The target is a bacterial acetyltransferase of the isoleucine patch superfamily.

Target sequence: MNFKRKIFYLFYISLFRFTPEDYRPYSLFFPKVRNWLVKKFTNSCGKNIRVKHNADISPNIWIGKNSELGTRCMIHGNVHIGDNVIMGPDVKIYARNHKYERLDTPIREQGKHYLKTEIANDVWIGANSIITAGVKIGNHAIIGAGAVVTKDIPDFAIVGGVPAKIIKFRNE

Starting minibinder: SNMTPDEKLDRLIDLVSEGRPEEYRELAREFLLDSKEDEKAKAVYRVGFGWPFGQDFVDEVFG

Predicted complex (target, then binder):
Amino acid sequence: MNFKRKIFYLFYISLFRFTPEDYRPYSLFFPKVRNWLVKKFTNSCGKNIRVKHNADISPNIWIGKNSELGTRCMIHGNVHIGDNVIMGPDVKIYARNHKYERLDTPIREQGKHYLKTEIANDVWIGANSIITAGVKIGNHAIIGAGAVVTKDIPDFAIVGGVPAKIIKFRNE
Amino acid sequence: SNMTPDEKLDRLIDLVSEGRPEEYRELAREFLLDSKEDEKAKAVYRVGFGWPFGQDFVDEVFG
Repeated sequence: MNFKRKIFYLFYISLFRFTPEDYRPYSLFFPKVRNWLVKKFTNSCGKNIRVKHNADISPNIWIGKNSELGTRCMIHGNVHIGDNVIMGPDVKIYARNHKYERLDTPIREQGKHYLKTEIANDVWIGANSIITAGVKIGNHAIIGAGAVVTKDIPDFAIVGGVPAKIIKFRNE
Repeated sequence: SNMTPDEKLDRLIDLVSEGRPEEYRELAREFLLDSKEDEKAKAVYRVGFGWPFGQDFVDEVFG
């Protein structure tokens, strides 16, 4: 990340991440500043994004046009978010796992797998859901609130539960 | 400090995440002096005095 992007990221994480959504005197200004800062420090950012209150994001993400970074989301690592994605509060998206395959070493000492997690276009990610590292979510999918997604989700699927299972397809 | 301005900025980012305002202010002062007090460096330094270590500060100042 270049020097200027680091400065924009610093201002986001230190102050503007925490600015409110409501109609307090500064509330209309602060969402626009959050959106602008995220465009400045991320790897790729489309037009008309909405960055909600307290979105906890790393700078190495991709986000498509008209997409939302939800209230209190946590999105860290190699995460690609397509166009027209909406999310409820408290969504977590992971892109890394601890290694654990060696039995002679504590897990904390085995390092990590760095994976790519992908959300395609026109996806609704329900509140309090978890997208685990390396998952690919297809176009037009709906992730039910509180779901823990551990496997790839095909296009048009509606999923829910822990672990998430396909409930039905929107196009049926 | 032996750190470059870029390395100081990386550490400042970490100090925000770690919630260490005193160390942030000390390093940000060095960063400000290194940059000949340009406007961006002044803003980075001011973060250390207005640090919102949670929503309460934002609500108090901007609410």

Every structure and outcome here is a computed prediction, not a measurement.

## Histidine at 9

Would the binder mutation L9->H make a stronger or weaker binder?

Far weaker, by prediction. L9, on binder helix 1, packs against target F3, K6 and I7, and this candidate has no reliable pose. Polar histidine probably suits that greasy patch poorly. The starting design remains the template, the best design so far, on which each candidate is built.

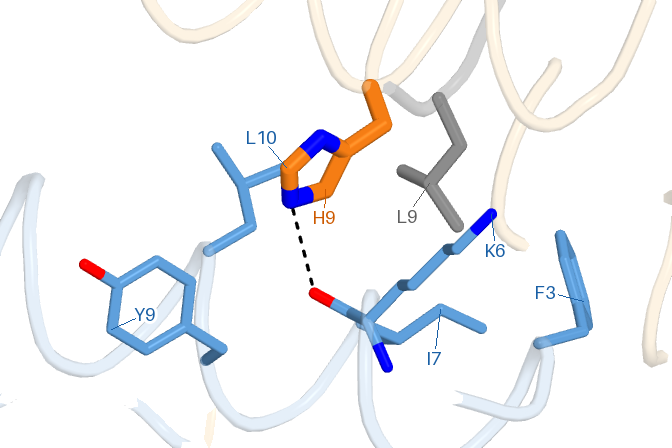
L9->H near target F3, K6, I7 and L10, with the old side chain gray, the new one orange and target residues blue. Throughout, dashed lines are the polar contacts of just the one model drawn; the text follows the consensus of the predictions, so the two can differ.

## Positions 44 and 62

V44->F with F62->G would impair recognition of the target. True?

Not true; predicted recognition stays about steady. On binder helix 3, F44 keeps valine's contact with target F11 but loses L10. On helix 4, G62 gives up target F30. That contact may be dispensable, or the mutations may offset each other. Neither is kept.

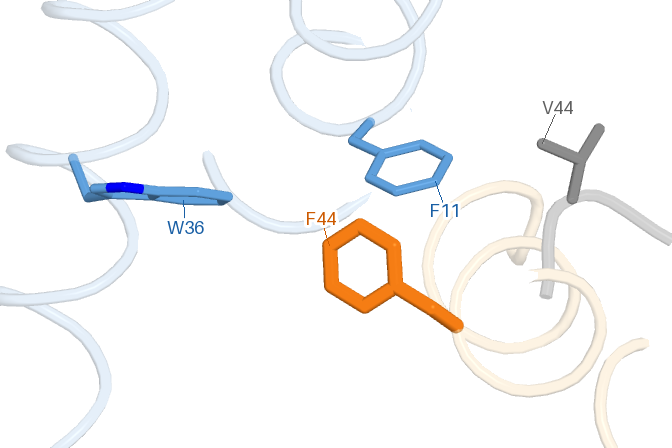
V44->F near target F11 and W36, with the old binder laid onto the new pose.

## Positions 6 and 9

Could you tell me whether D6->W with L9->M is likely to hurt the interaction?

Yes, it is predicted to hurt. Both original residues touch target F3, and binder D6 forms a salt bridge with target K6. The candidate cannot be placed confidently. Lost charge or altered packing could be responsible, and the template stands.

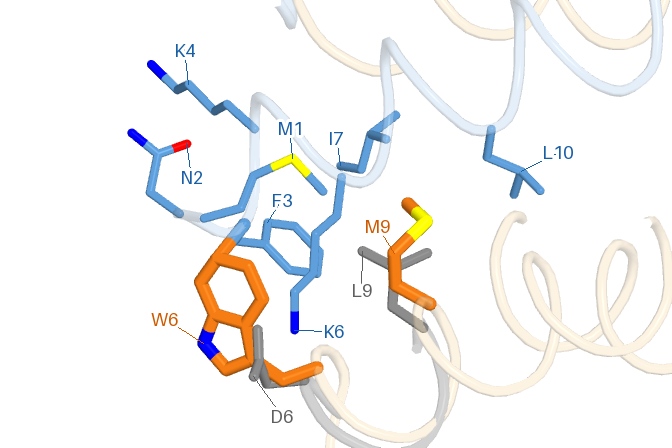
D6->W and L9->M near target F3, K6, I7 and L10.

## Leucine at 10

Which way does D10->L shift affinity?

Sharply downward, in the prediction. D10, on binder helix 1, also makes a salt bridge with target K6. Leucine cannot pair with that positive charge, which may explain why no dependable pose emerges. D10 stays.

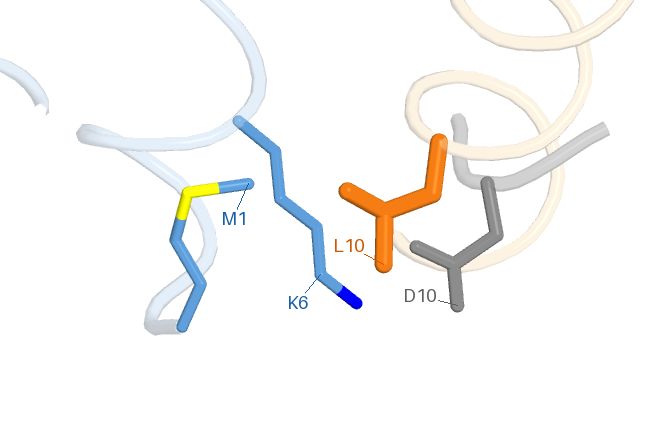
D10->L near target M1 and K6, with the candidate laid onto the template's pose.

## Positions 12 and 62

Would L12->I with F62->D give a stronger or weaker binder?

A much weaker one is predicted, with an uncertain pose. Binder L12 only grazes target L10, while F62 rests against target F30. An earlier candidate tolerates losing that ring, so the new charge or isoleucine's branching within helix 1 seems the likelier cause. Both mutations are dropped.

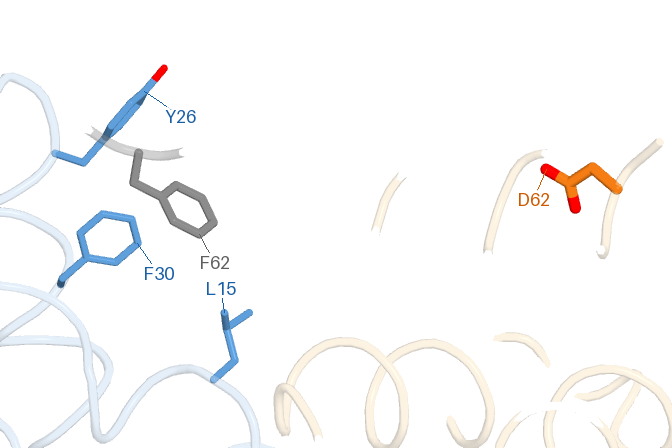
F62->D near target L15, Y26 and F30, with the candidate laid onto the template's pose.

## Positions 6 and 55

Is it true that D6->S with Q55->H would impair recognition?

No, modelled recognition is comparable. Binder S6 still touches target F3, and a hydrogen bond to target K6 replaces the salt bridge, perhaps compensating for it. On helix 4, Q55 only brushes target F18 and H53, and histidine makes no lasting contact. The template is unchanged.

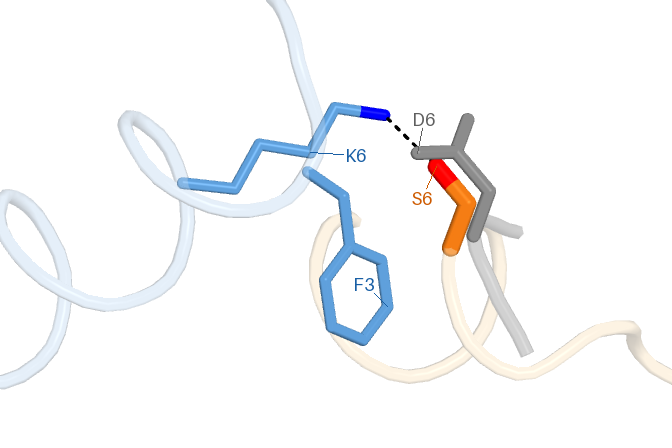
D6->S beside target F3 and K6.

## Positions 5 and 43

Is P5->W with A43->L likely to hurt the interaction?

Yes, the predicted interaction suffers. Binder P5 meets target F3 from helix 1, and A43 meets target F11 from helix 3. Larger side chains may crowd those rings, but the new pose is too uncertain to tell. Neither mutation is kept.

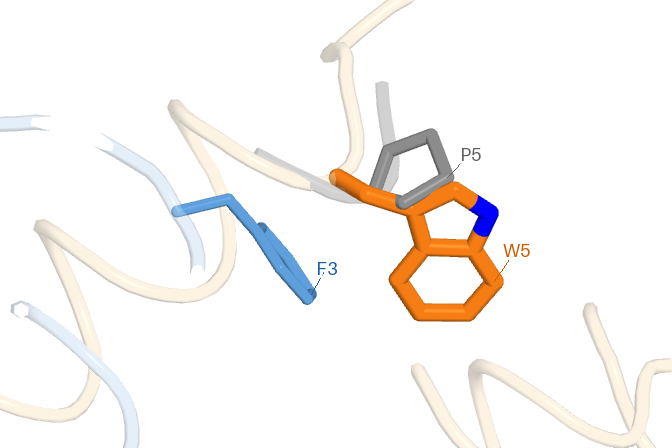
P5->W beside target F3.

## Positions 13 and 57

In which direction does I13->L with F57->W move affinity?

Predicted affinity drops steeply, and no convincing pose remains. Binder I13 fits against target K6, Y9 and L10, whereas binder F57 hardly reaches target L15. Isoleucine's exact shape may matter, though tryptophan's bulk could also be responsible. The template stands.

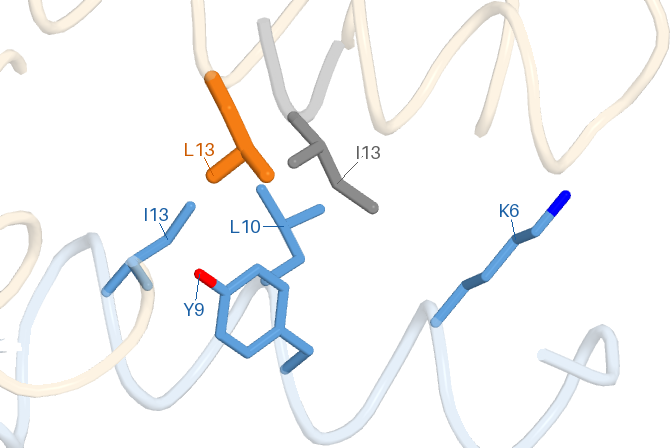
I13->L near target K6, Y9, L10 and I13, with the candidate laid onto the template's pose.

## Positions 9 and 16

With L9->V and V16->A, would you call the binder stronger or weaker?

Far weaker, as modelled. Binder L9 covers target F3, K6 and I7, and V16 covers target L10, I13 and S14. Shortening both plausibly leaves gaps along helix 1, though there is no trustworthy pose to confirm it. Both mutations are set aside.

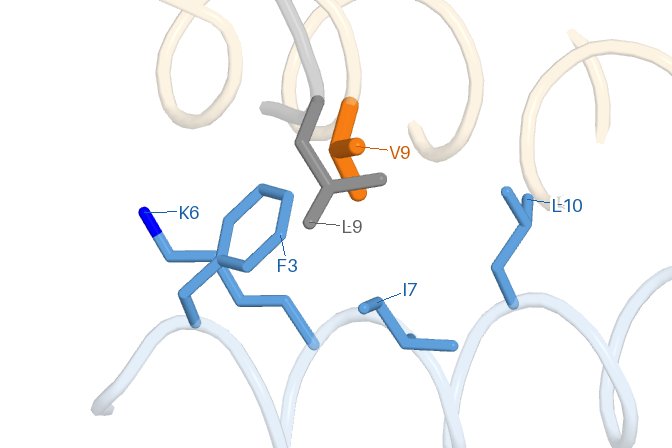
L9->V near target F3, K6, I7 and L10.

## Positions 6 and 10

D6->V with D10->P would impair recognition. True?

True; predicted recognition is badly impaired, and the binder's placement is unclear. Both acids that pair with target K6 are gone, and proline may also distort helix 1. The template keeps its aspartates.

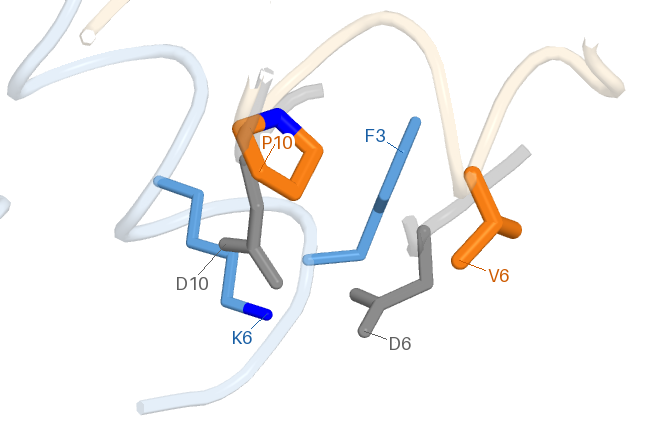
D6->V and D10->P beside target F3 and K6.

## Positions 16 and 47

Could you say whether V16->A with V47->D is likely to hurt the interaction?

Yes, it is expected to, and the pose becomes doubtful. Alanine offers less surface to target L10, I13 and S14, while aspartate puts a charge where binder V47 meets target F11. Either could weaken hydrophobic packing, and neither carries forward.

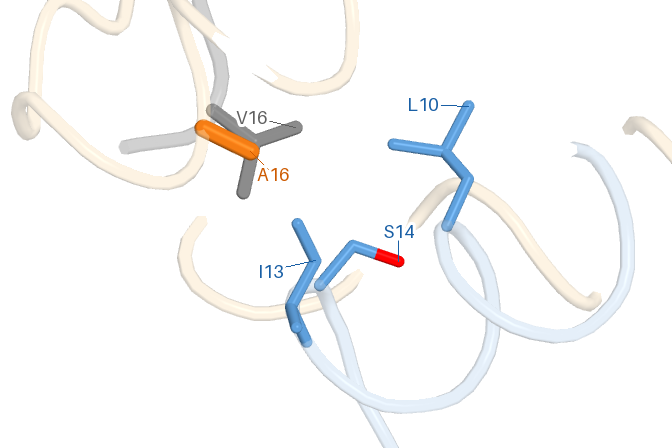
V16->A near target L10, I13 and S14.

## Positions 17 and 35

Which way would S17->L with S35->F shift affinity?

Upward, by prediction. Binder S17 scarcely reaches target I13, but leucine packs against it. On helix 2, S35 has no stable contact, but phenylalanine meets target F3. Added hydrophobic coverage probably helps, although the credit cannot be divided. This candidate becomes the template.

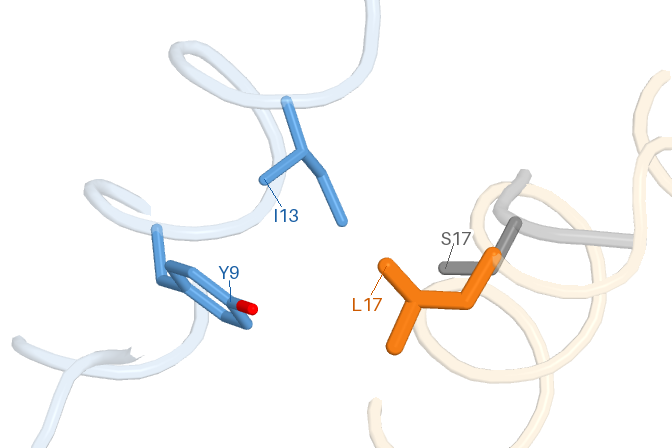
S17->L beside target Y9 and I13.

## Positions 12 and 31

Would L12->Q with F31->M make the binder stronger or weaker?

Much weaker in the model, with no settled pose. In the new template, L12 lies against target L10, and F31 against target F3 and I7. Adding polarity at one site and removing a ring at the other probably erodes that nonpolar packing. Neither mutation is kept.

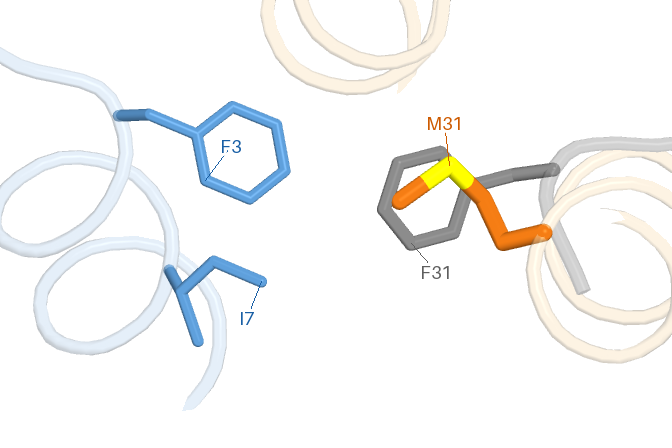
F31->M beside target F3 and I7.

## Tryptophan at 6, threonine at 9

Is it true that D6->W with L9->T would impair recognition?

Yes, severely, according to the prediction. Binder D6 pairs with target K6, and L9 now touches target F3, K6, I7 and L10. The candidate lacks a reliable pose. Every candidate replacing L9 fares worse, suggesting that leucine's size and greasiness fit here, though tryptophan may contribute. The template stands.

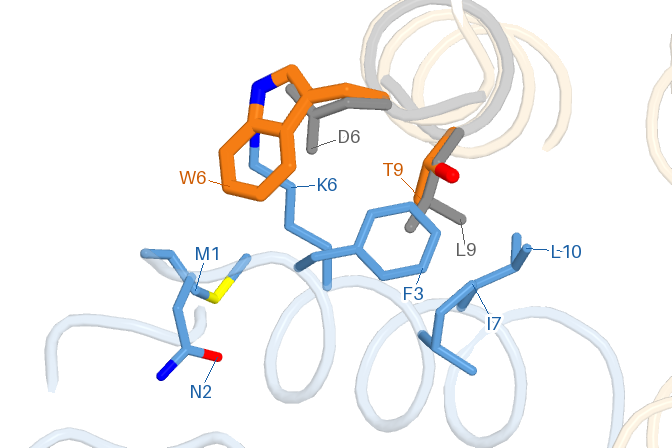
D6->W and L9->T near target F3, K6, I7 and L10.

## Histidine at 48

Is G48->H likely to hurt the interaction?

No, the predicted interaction stays about the same. G48, on binder helix 3, only skims target F11. Histidine packs against target F11 and L15 and hydrogen-bonds to S14. However, binder F49 loses target L10 and F11, and binder P52 loses target L15. Gains and losses seem to cancel, and the template is unchanged.

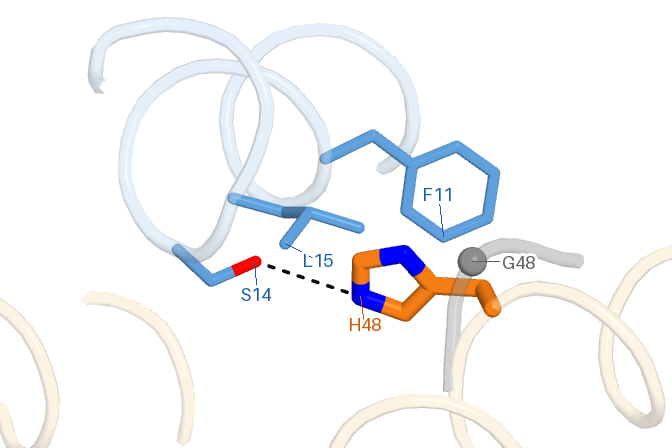
G48->H near target F11, S14 and L15.

## Isoleucine at 45

In which direction does Y45->I shift affinity?

Downward, as computed. Y45, on binder helix 3, spans target I7 and F11, while isoleucine holds no steady contact. The shorter side chain presumably lacks the ring's reach. Y45 stays.

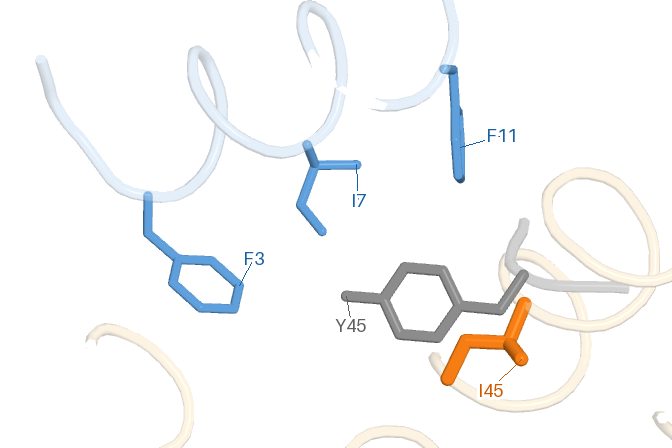
Y45->I near target F3, I7 and F11.

## Positions 24 and 52

Would Y24->F with P52->Q give a stronger or weaker binder?

Stronger, by prediction. On binder helix 2, F24 keeps tyrosine's contact with target L10 and adds S14. Binder Q52 trades proline's contact with target L15 for packing and a hydrogen bond at S14, while binder Y45 loses target F11. Better engagement of that serine may explain the gain, but neither mutation is tested alone. Both enter the template.

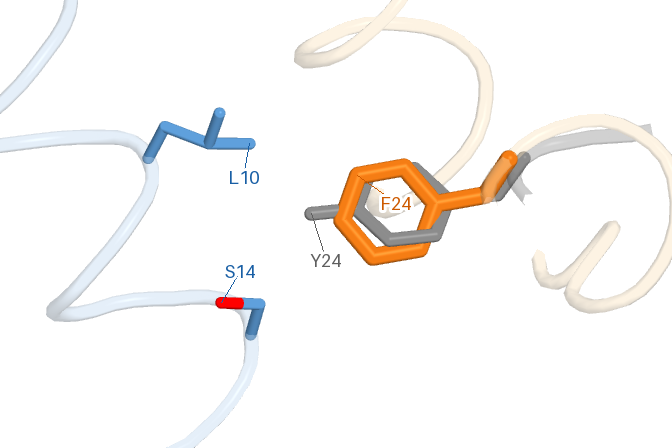
Y24->F beside target L10 and S14.

## Histidine at 48 on this template

With F24 and Q52 present, G48->H would impair recognition. True?

Not true; predicted recognition improves. Where glycine only grazes target F11, histidine again meets F11 and L15 and hydrogen-bonds to S14, and now also reaches F16. Binder V44 and Y45 regain target F11, although P5 loses target F3, F24 loses target S14 and F49 loses target L10. The same mutation is neutral on the earlier template, so its value appears to depend on the surrounding residues. It is kept.

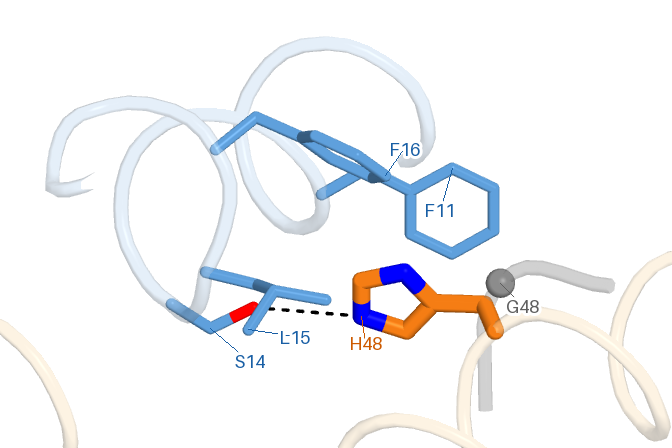
G48->H near target F11, S14, L15 and F16.

## What the target favors

The best design carries S17->L, Y24->F, S35->F, G48->H and P52->Q. It is predicted to bind far better than the start, with a confidently modelled interface.

Final sequence: SNMTPDEKLDRLIDLVLEGRPEEFRELAREFLLDFKEDEKAKAVYRVHFGWQFGQDFVDEVFG

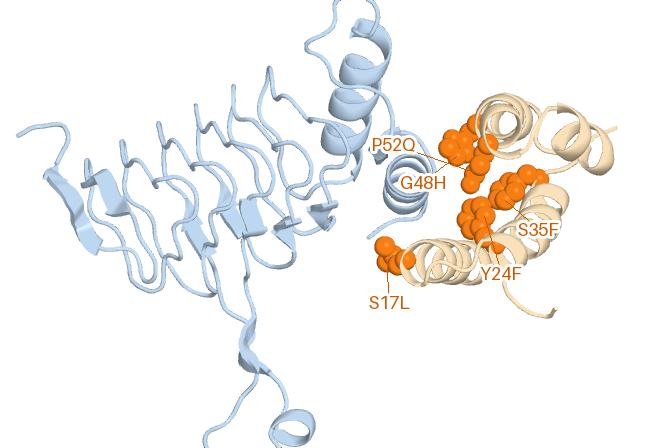
The final complex, with the target pale blue, the binder pale orange and side chains that differ from the start as orange spheres.

The predictions favor broad hydrophobic coverage of the target's helical face from F3 to F16. On binder helix 1, aliphatic L9, L12, I13, V16 and L17 follow that face from target F3 to S14. Aromatic F24, F31, F35 and Y45 on the binder cover target F3, I7, L10 and F11, helped by V44, while binder W51 reaches target L15, F16, F29 and F30.

They also favor polar partners at two sites. Target K6 pairs with binder D10 and D6, though serine appears tolerable at 6. Target S14 forms a hydrogen bond with binder H48, which helps once F24 and Q52 are present.

The predictions argue most directly against histidine at binder position 9, leucine in place of the acid at 10, and isoleucine in place of the ring at 45. Less certainly, because those mutations come in pairs, they discourage shrinking the nonpolar side chains of helix 1, putting proline within it, adding bulk at 5 and 43, or placing acids against target F11 and F30.